# Shaping a nanobody interface against a DUF695 protein

The target was a DUF695 domain-containing protein from Roseobacteraceae, possibly a single domain of a larger chain.

Target sequence: MKVNFYVIQRYLSWLTEGRGASNPETIDDWETYEVDMDAMIREARQNGDEDLLMLAIDSLVADPDGRIDEFVGHVYAFTDEDLGDLFSHAFEYIWPDAVLSAPGEGPDYQFVPMSDEEWAARKGG

Starting nanobody: QVQLQESGGGLVQPGGSLRLSCAASGLTTDRFIMGWFRQAPGKEREFVAMILWSDGLTDYADSVKGRFTISRDNGKNTVYLQMDSLKPEDTAVYYCAATTNISPQYRRPESYDSWGQGTQVTVSS

Predicted complex (target, then binder):
């Protein structure tokens, strides 16, 4: 299924371009990222995107297939594996009662660039 | 207490179409998933399709992609399953399901806490 790449990229940028990510020594200390995680989920809740973000993060963690790198560009301190671990910790921090999918069992999403108008049209009712 | 009522099942020839409906009552939030499952005789209940109500995100089992379409009517808390190009292997009891506990494991029947009674779909020459 198609999900707007720019919407997800905006949320994930809290983790990849925030306070924690500015220091390459912090990738193994997820508690440093808690301010960034709080900001990310706050914005998603304000926009009504919390559930979309949960499912998108699960998809990326369960089946990365090079897709994580597309969201973050070339962050020198972080491999795809490091970012997958960060995203897994963010999931568990934000939704402690939910369970991540097993590898390869997550939602099968295509993250596709869309205009705001194209994305809004999907909510038609 | 969420209650689900299915309708639209019946007998159809191969290549034919049917449209199932599921009306939900008792929902007090727009944060929920509705899904369709099916169970053929002697088989386990299997995932068919889902819709995340708040933003219309959908997913399908591989066996029905391109033939089945889930949709919603926001004004009536009703989902539809349009089934086209029906095959004998689509013969099953179709169940509507819902949950307000949003989870990436939405393909698993145990992730849903509300179920309809089922409607029989029979595809026979």

The site on the target combined a helical face (D51, L52, M54, L55, D58 and F91), a loop running from V99 to D108, and both ends of the chain. Residues are numbered sequentially along each chain, not by an antibody scheme. Binding was never measured; all structures and outcomes here were computed. Each mutant was compared with its parent, the best design up to that point.

## CDR2 and CDR1

The first mutant changed G to R at position 56 in CDR2, where glycine had no persistent contact with the target. Predicted binding was much stronger, and the mutant became the parent. R56 lay against target K123 and G124 and hydrogen-bonded to the K123 backbone, suggesting that a long side chain could reach a C-terminal surface that glycine left unused.

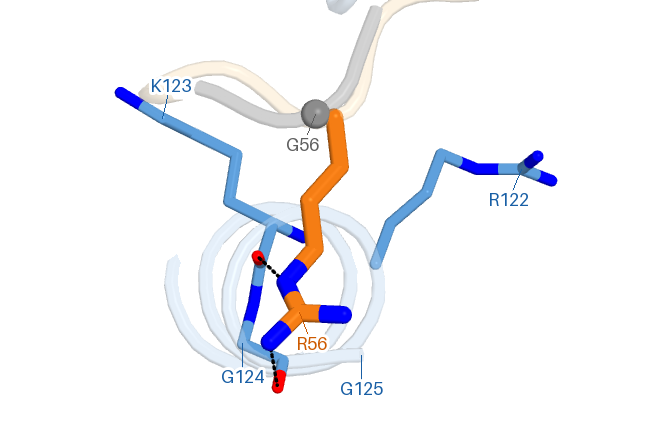
G to R at position 56, with the old residue gray, the new one orange and target R122 to G125 blue. Each close-up shows one of several predicted models, with close polar atoms joined by dashes; the text follows the consensus of the predictions, so the two can differ.

In CDR1, R to N at position 31 replaced an arginine that formed salt bridges with target E50 and D51. Computed binding went down sharply. The nanobody adopted a different pose, with N31 hydrogen-bonded to target R42, so the charge pairing had probably helped to orient it.

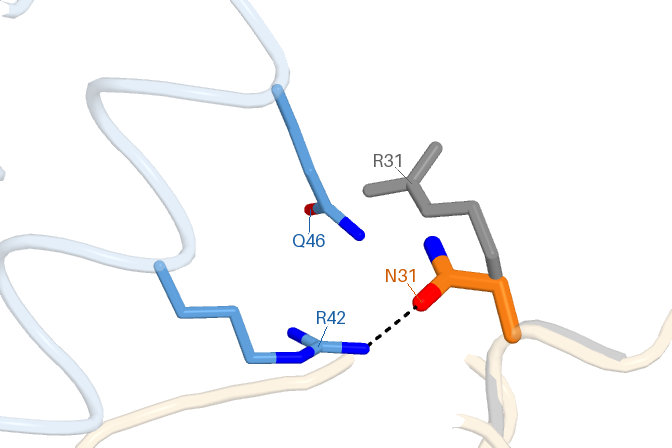
R to N at position 31, with the models superimposed, beside target R42 and Q46.

## CDR3 and the target loop

Two changes came together: Q to G at position 105 and R to K at position 107. Q105 had rested on target V99 and hydrogen-bonded to its backbone, while R107 had no lasting partner. This mutant was expected to be a much weaker binder. K107 bonded to the backbone of target E105, but G105 made no regular contact. Binder R108 lost its salt bridge to E105, while binder L57 gained contact with target L52. Losing the side chain at 105 was a plausible cause, although the changes were not separated.

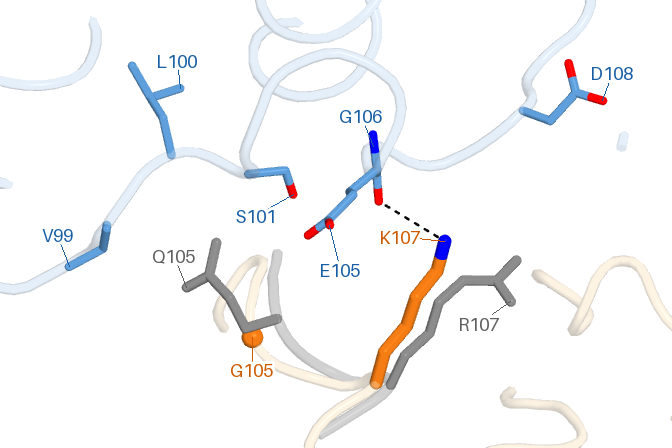
Q to G at position 105 and R to K at position 107, near target V99, S101 and E105.

Q to R at position 105 replaced the same glutamine at target V99 with a longer, charged residue. The change was predicted to weaken binding greatly. The model could not place this mutant reliably, so contacts offered no explanation.

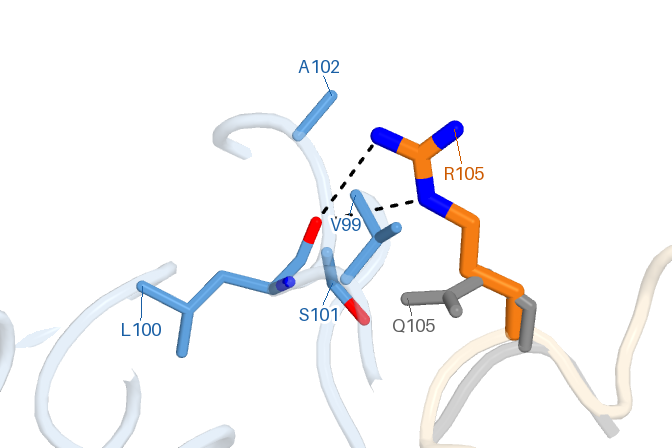
Q to R at position 105, beside target V99 to A102.

## The target's N-terminus and helical face

L to M at position 57 altered a CDR2 residue that sat against target M1 and Y109. Predicted binding was weaker. M57 kept both partners and added target V3 and L52, so wider contact did not mean a better design. Methionine's greater flexibility may have carried a cost.

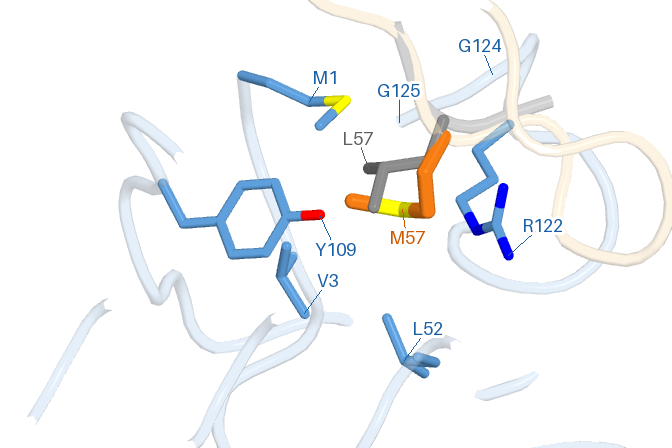
L to M at position 57, among target M1, V3, L52 and Y109.

In CDR3, P to E at position 104 removed a proline nestled against target L55, D58 and F91. By the model, the mutant was far less likely to bind, and no dependable pose emerged. Glutamate would have loosened the loop and brought negative charge beside D58 and two hydrophobic side chains, either of which could explain the loss.

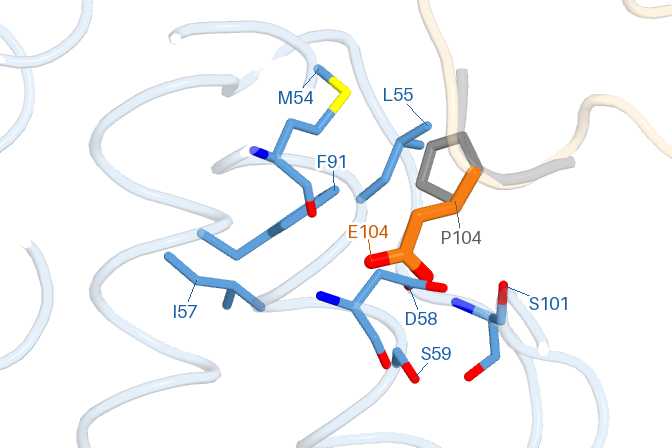
P to E at position 104, overlaid on the parent's pose near target L55, D58 and F91.

The next mutant combined T to S at position 58, P to L at position 104 and R to Y at position 108. T58 had grazed target M1 and Y109, P104 had occupied its helical patch, and R108 had paired with target E105. Computed binding fell steeply, and the placement was uncertain. A second loss on replacing P104 suggested that its ring mattered, though the other changes could have contributed.

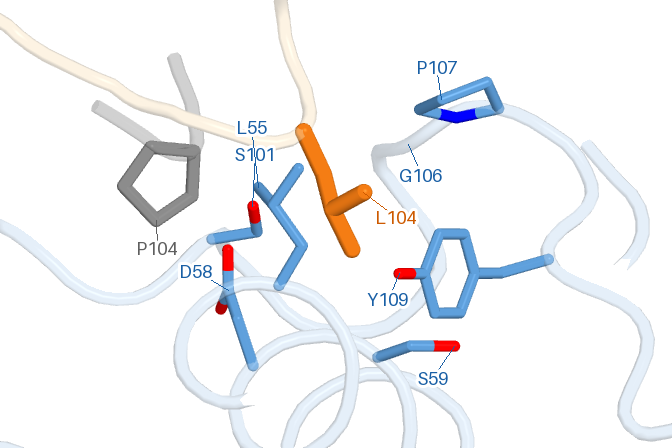
P to L at position 104, near target L55, D58 and S101.

D to L at position 55 was paired with S to T at position 103. Binder D55 had formed a salt bridge with target K123 but lay near the like-charged target D49; S103 had brushed target M54 and L55. The pair was predicted to strengthen binding and was carried forward. The new leucine packed against target L52 and K123, while T103 only skimmed target L55. Binder L57 traded target Y109 for L52, and binder Y106 left target L55. Replacing charge repulsion with hydrophobic packing was a likely benefit, but neither change was tested alone.

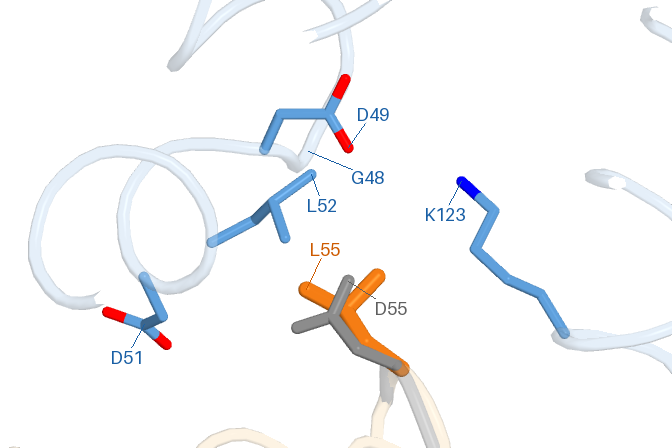
D to L at position 55, among target D49, L52 and K123.

## The rim of the interface

S to N at position 54 and N to E at position 101 altered two residues with no sustained target contact. Predicted binding was essentially unchanged, and the parent was kept. Neither new side chain engaged the target, which probably explained the tolerance, although binder R31 lost its bridge to target E50 and settled against D51.

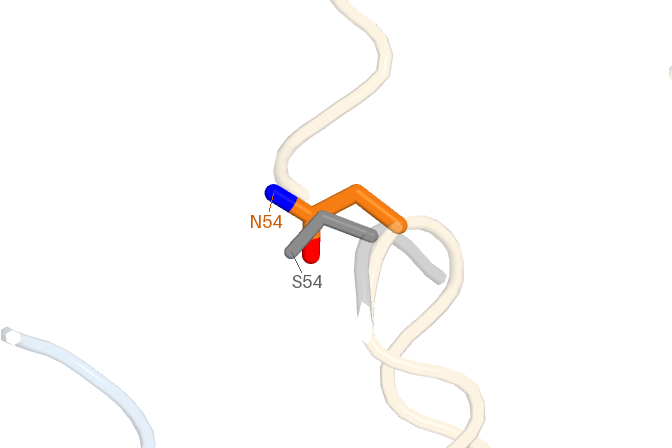
S to N at position 54, with no target residue near enough to show.

## The target loop and C-terminus

Q to R at position 105 was then made in the current parent, where glutamine hydrogen-bonded to target S101 and the V99 backbone. Computed binding stayed about level, so the parent remained. R105 lay on V99 and bonded to the target L100 backbone. Elsewhere, binder R31 lost its bridge to target E50, R56 its bond to target K123, and P104 its contact with target M54. The same change had been very costly earlier, so its effect evidently depended on the surrounding sequence.

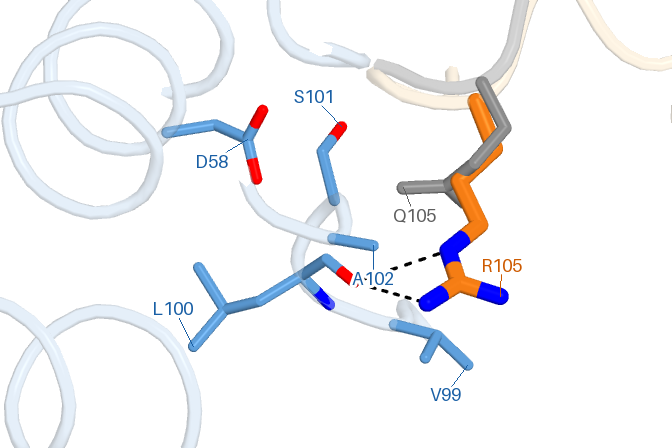
Q to R at position 105, near target V99, L100 and S101.

A triple mutant carried R to F at position 56, Q to R at position 105 and R to K at position 107. In the parent, R56 bonded to the target backbone at K123 and G124, R107 did so at E105 and G106, and Q105 held target V99 and S101. The mutant was expected to be a stronger binder and became the parent. F56 packed against target R122, K123 and G125, R105 again met V99 and L100, and K107 kept the G106 bond. Binder L55 gained contact with target D51 and the P104 backbone bonded to target S101, while R31 lost its bridge to target E50. Since R105 alone had been neutral, aromatic packing on the C-terminus was a plausible, though unisolated, source of the gain.

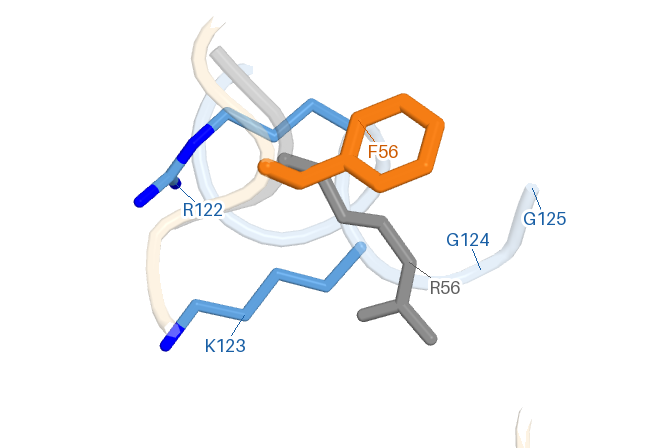
R to F at position 56, beside target R122 to G125.

N to K at position 101 came with K to R at position 107. N101 had no regular partner, and K107 had bonded to the target G106 backbone. The mutant was about as likely to bind, by the model, and was not adopted. K101 stayed unengaged and R107 only brushed target E105, G106 and D108, suggesting that either basic residue could serve beside this acidic loop.

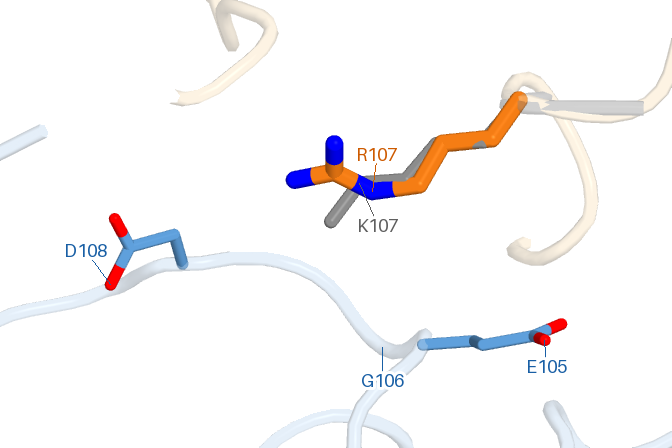
K to R at position 107, near target E105, G106 and D108.

## CDR2 against the target helices

L to R at position 52 was combined with L to I at position 55. Binder L52 had lightly touched target D51 and L55, while binder L55 had rested on target D51 and L52 and bonded through its backbone to target R122. Predicted binding was far weaker. Without a trustworthy pose the cause remained open: arginine may have crowded the helix, or the branching of isoleucine may have fitted poorly.

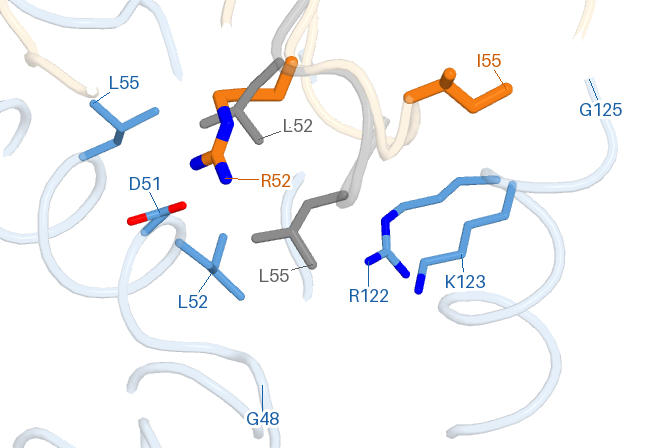
L to R at position 52 and L to I at position 55, overlaid on the parent's pose near target D51, L52 and L55.

Another mutant changed S to D at position 54, which grazed target K123, and L to F at position 55, which met target D51, L52 and R122. Computed binding went down. D54 remained marginal, F55 lay on target D49, L52 and K123, and binder F56 lost contact with target R122. The larger ring may have disturbed its neighbour, outweighing relief of the like-charge approach between binder D62 and target D108, though D54 could have shared the blame.

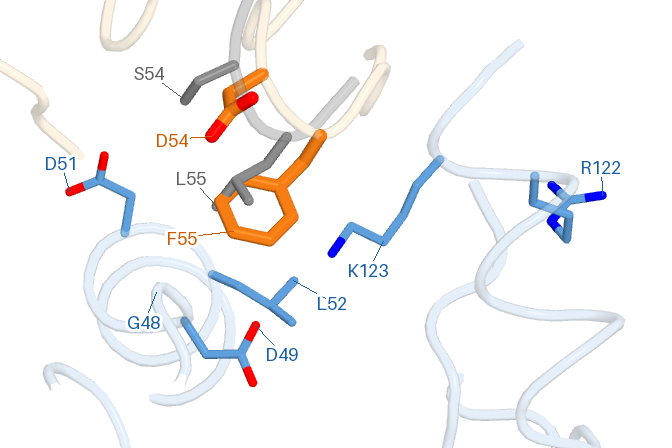
S to D at position 54 and L to F at position 55, near target D49, L52 and K123.

L to W at position 55 replaced that same leucine, alongside T to Y at position 103, where threonine skimmed target M54 and L55. Together they were predicted to weaken binding severely. W55 bonded to the target G48 backbone and touched target D49, L52, W119 and K123, while Y103 reached target A98. However, binder F56 lost target R122 and K123, and binder L57 lost target L52. The added bulk apparently won new contacts at the expense of established ones.

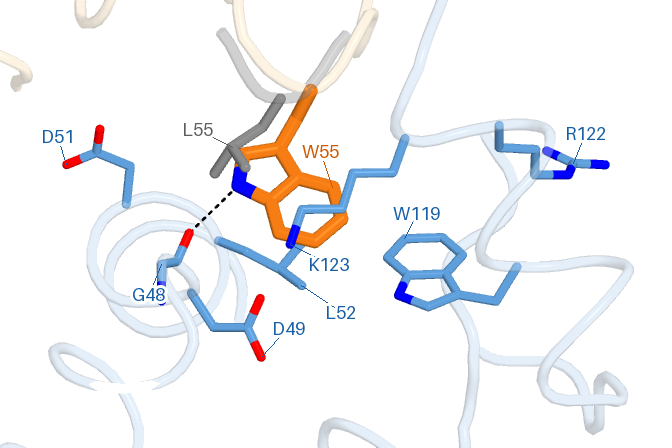
L to W at position 55, among target G48, L52, W119 and K123.

## CDR3 side chains along the loop

R to L at position 105 replaced the arginine that lay on target V99 and bonded to the L100 backbone. Computed binding hardly moved, and the parent stood. L105 packed against target V99 and S101, while binder P104 lost its bond to S101. Covering V99 seemed to matter more here than charge.

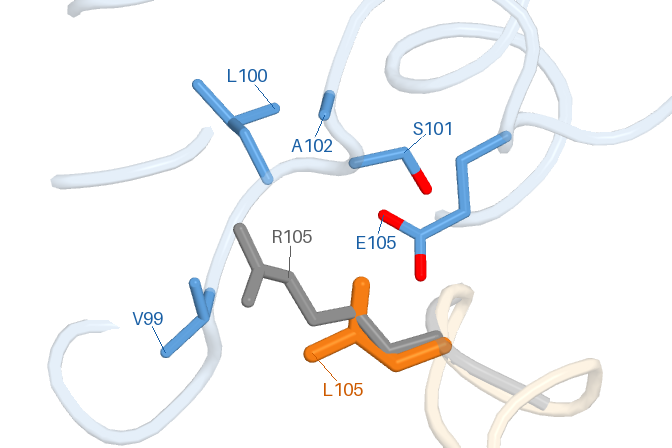
R to L at position 105, near target V99, L100 and S101.

K to N at position 107 shortened the side chain that bonded to the target G106 backbone. This mutant was expected to be a weaker binder. N107 scarcely reached target E105, and binder D59 lost its bond to the target D108 backbone. Asparagine probably lacked the length or positive charge that lysine and arginine shared.

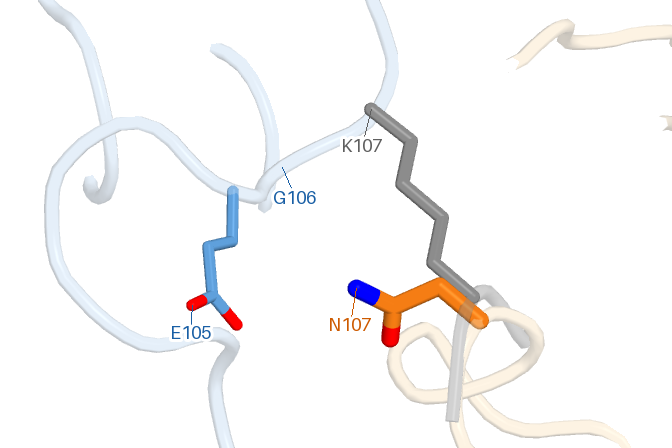
K to N at position 107, beside target E105 and G106.

## The interface as a whole

The best design was the triple mutant with F56, R105 and K107, which also inherited L55 and T103. Its predicted binding was far stronger than that of the starting nanobody, and its interface was modelled with confidence.

Final nanobody: QVQLQESGGGLVQPGGSLRLSCAASGLTTDRFIMGWFRQAPGKEREFVAMILWSLFLTDYADSVKGRFTISRDNGKNTVYLQMDSLKPEDTAVYYCAATTNITPRYKRPESYDSWGQGTQVTVSS

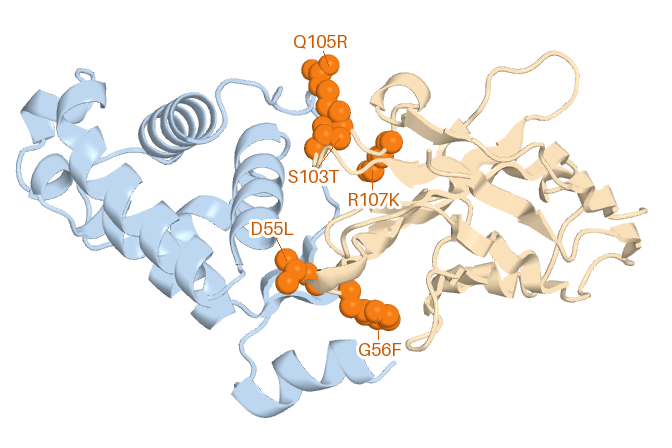
The final complex, with the target pale blue, the binder pale orange and the changed side chains as orange spheres.

The predictions favored a hydrophobic CDR2, with leucine at 55 against target D51 and L52, a large side chain such as phenylalanine at 56 on the target's C-terminus, and leucine at 57 against target M1 and L52. In CDR3 they favored proline at 104 against target D58 and F91, and a side chain at 105 that covered target V99, with arginine tolerated only in later parents. Basic binder residues suited the target's acidic patches: R31 at D51, lysine or arginine at 107 beside the loop, and R108 at E105. Binder I102, Y106 and framework K65 also met target D51, P107 and D108, respectively, but were never varied.

The model disfavored replacing R31 or P104, methionine at 57 and asparagine at 107. Glycine at 105, arginine at 52, and isoleucine or aromatic residues at 55 also appeared worth avoiding, although each was seen only alongside another change.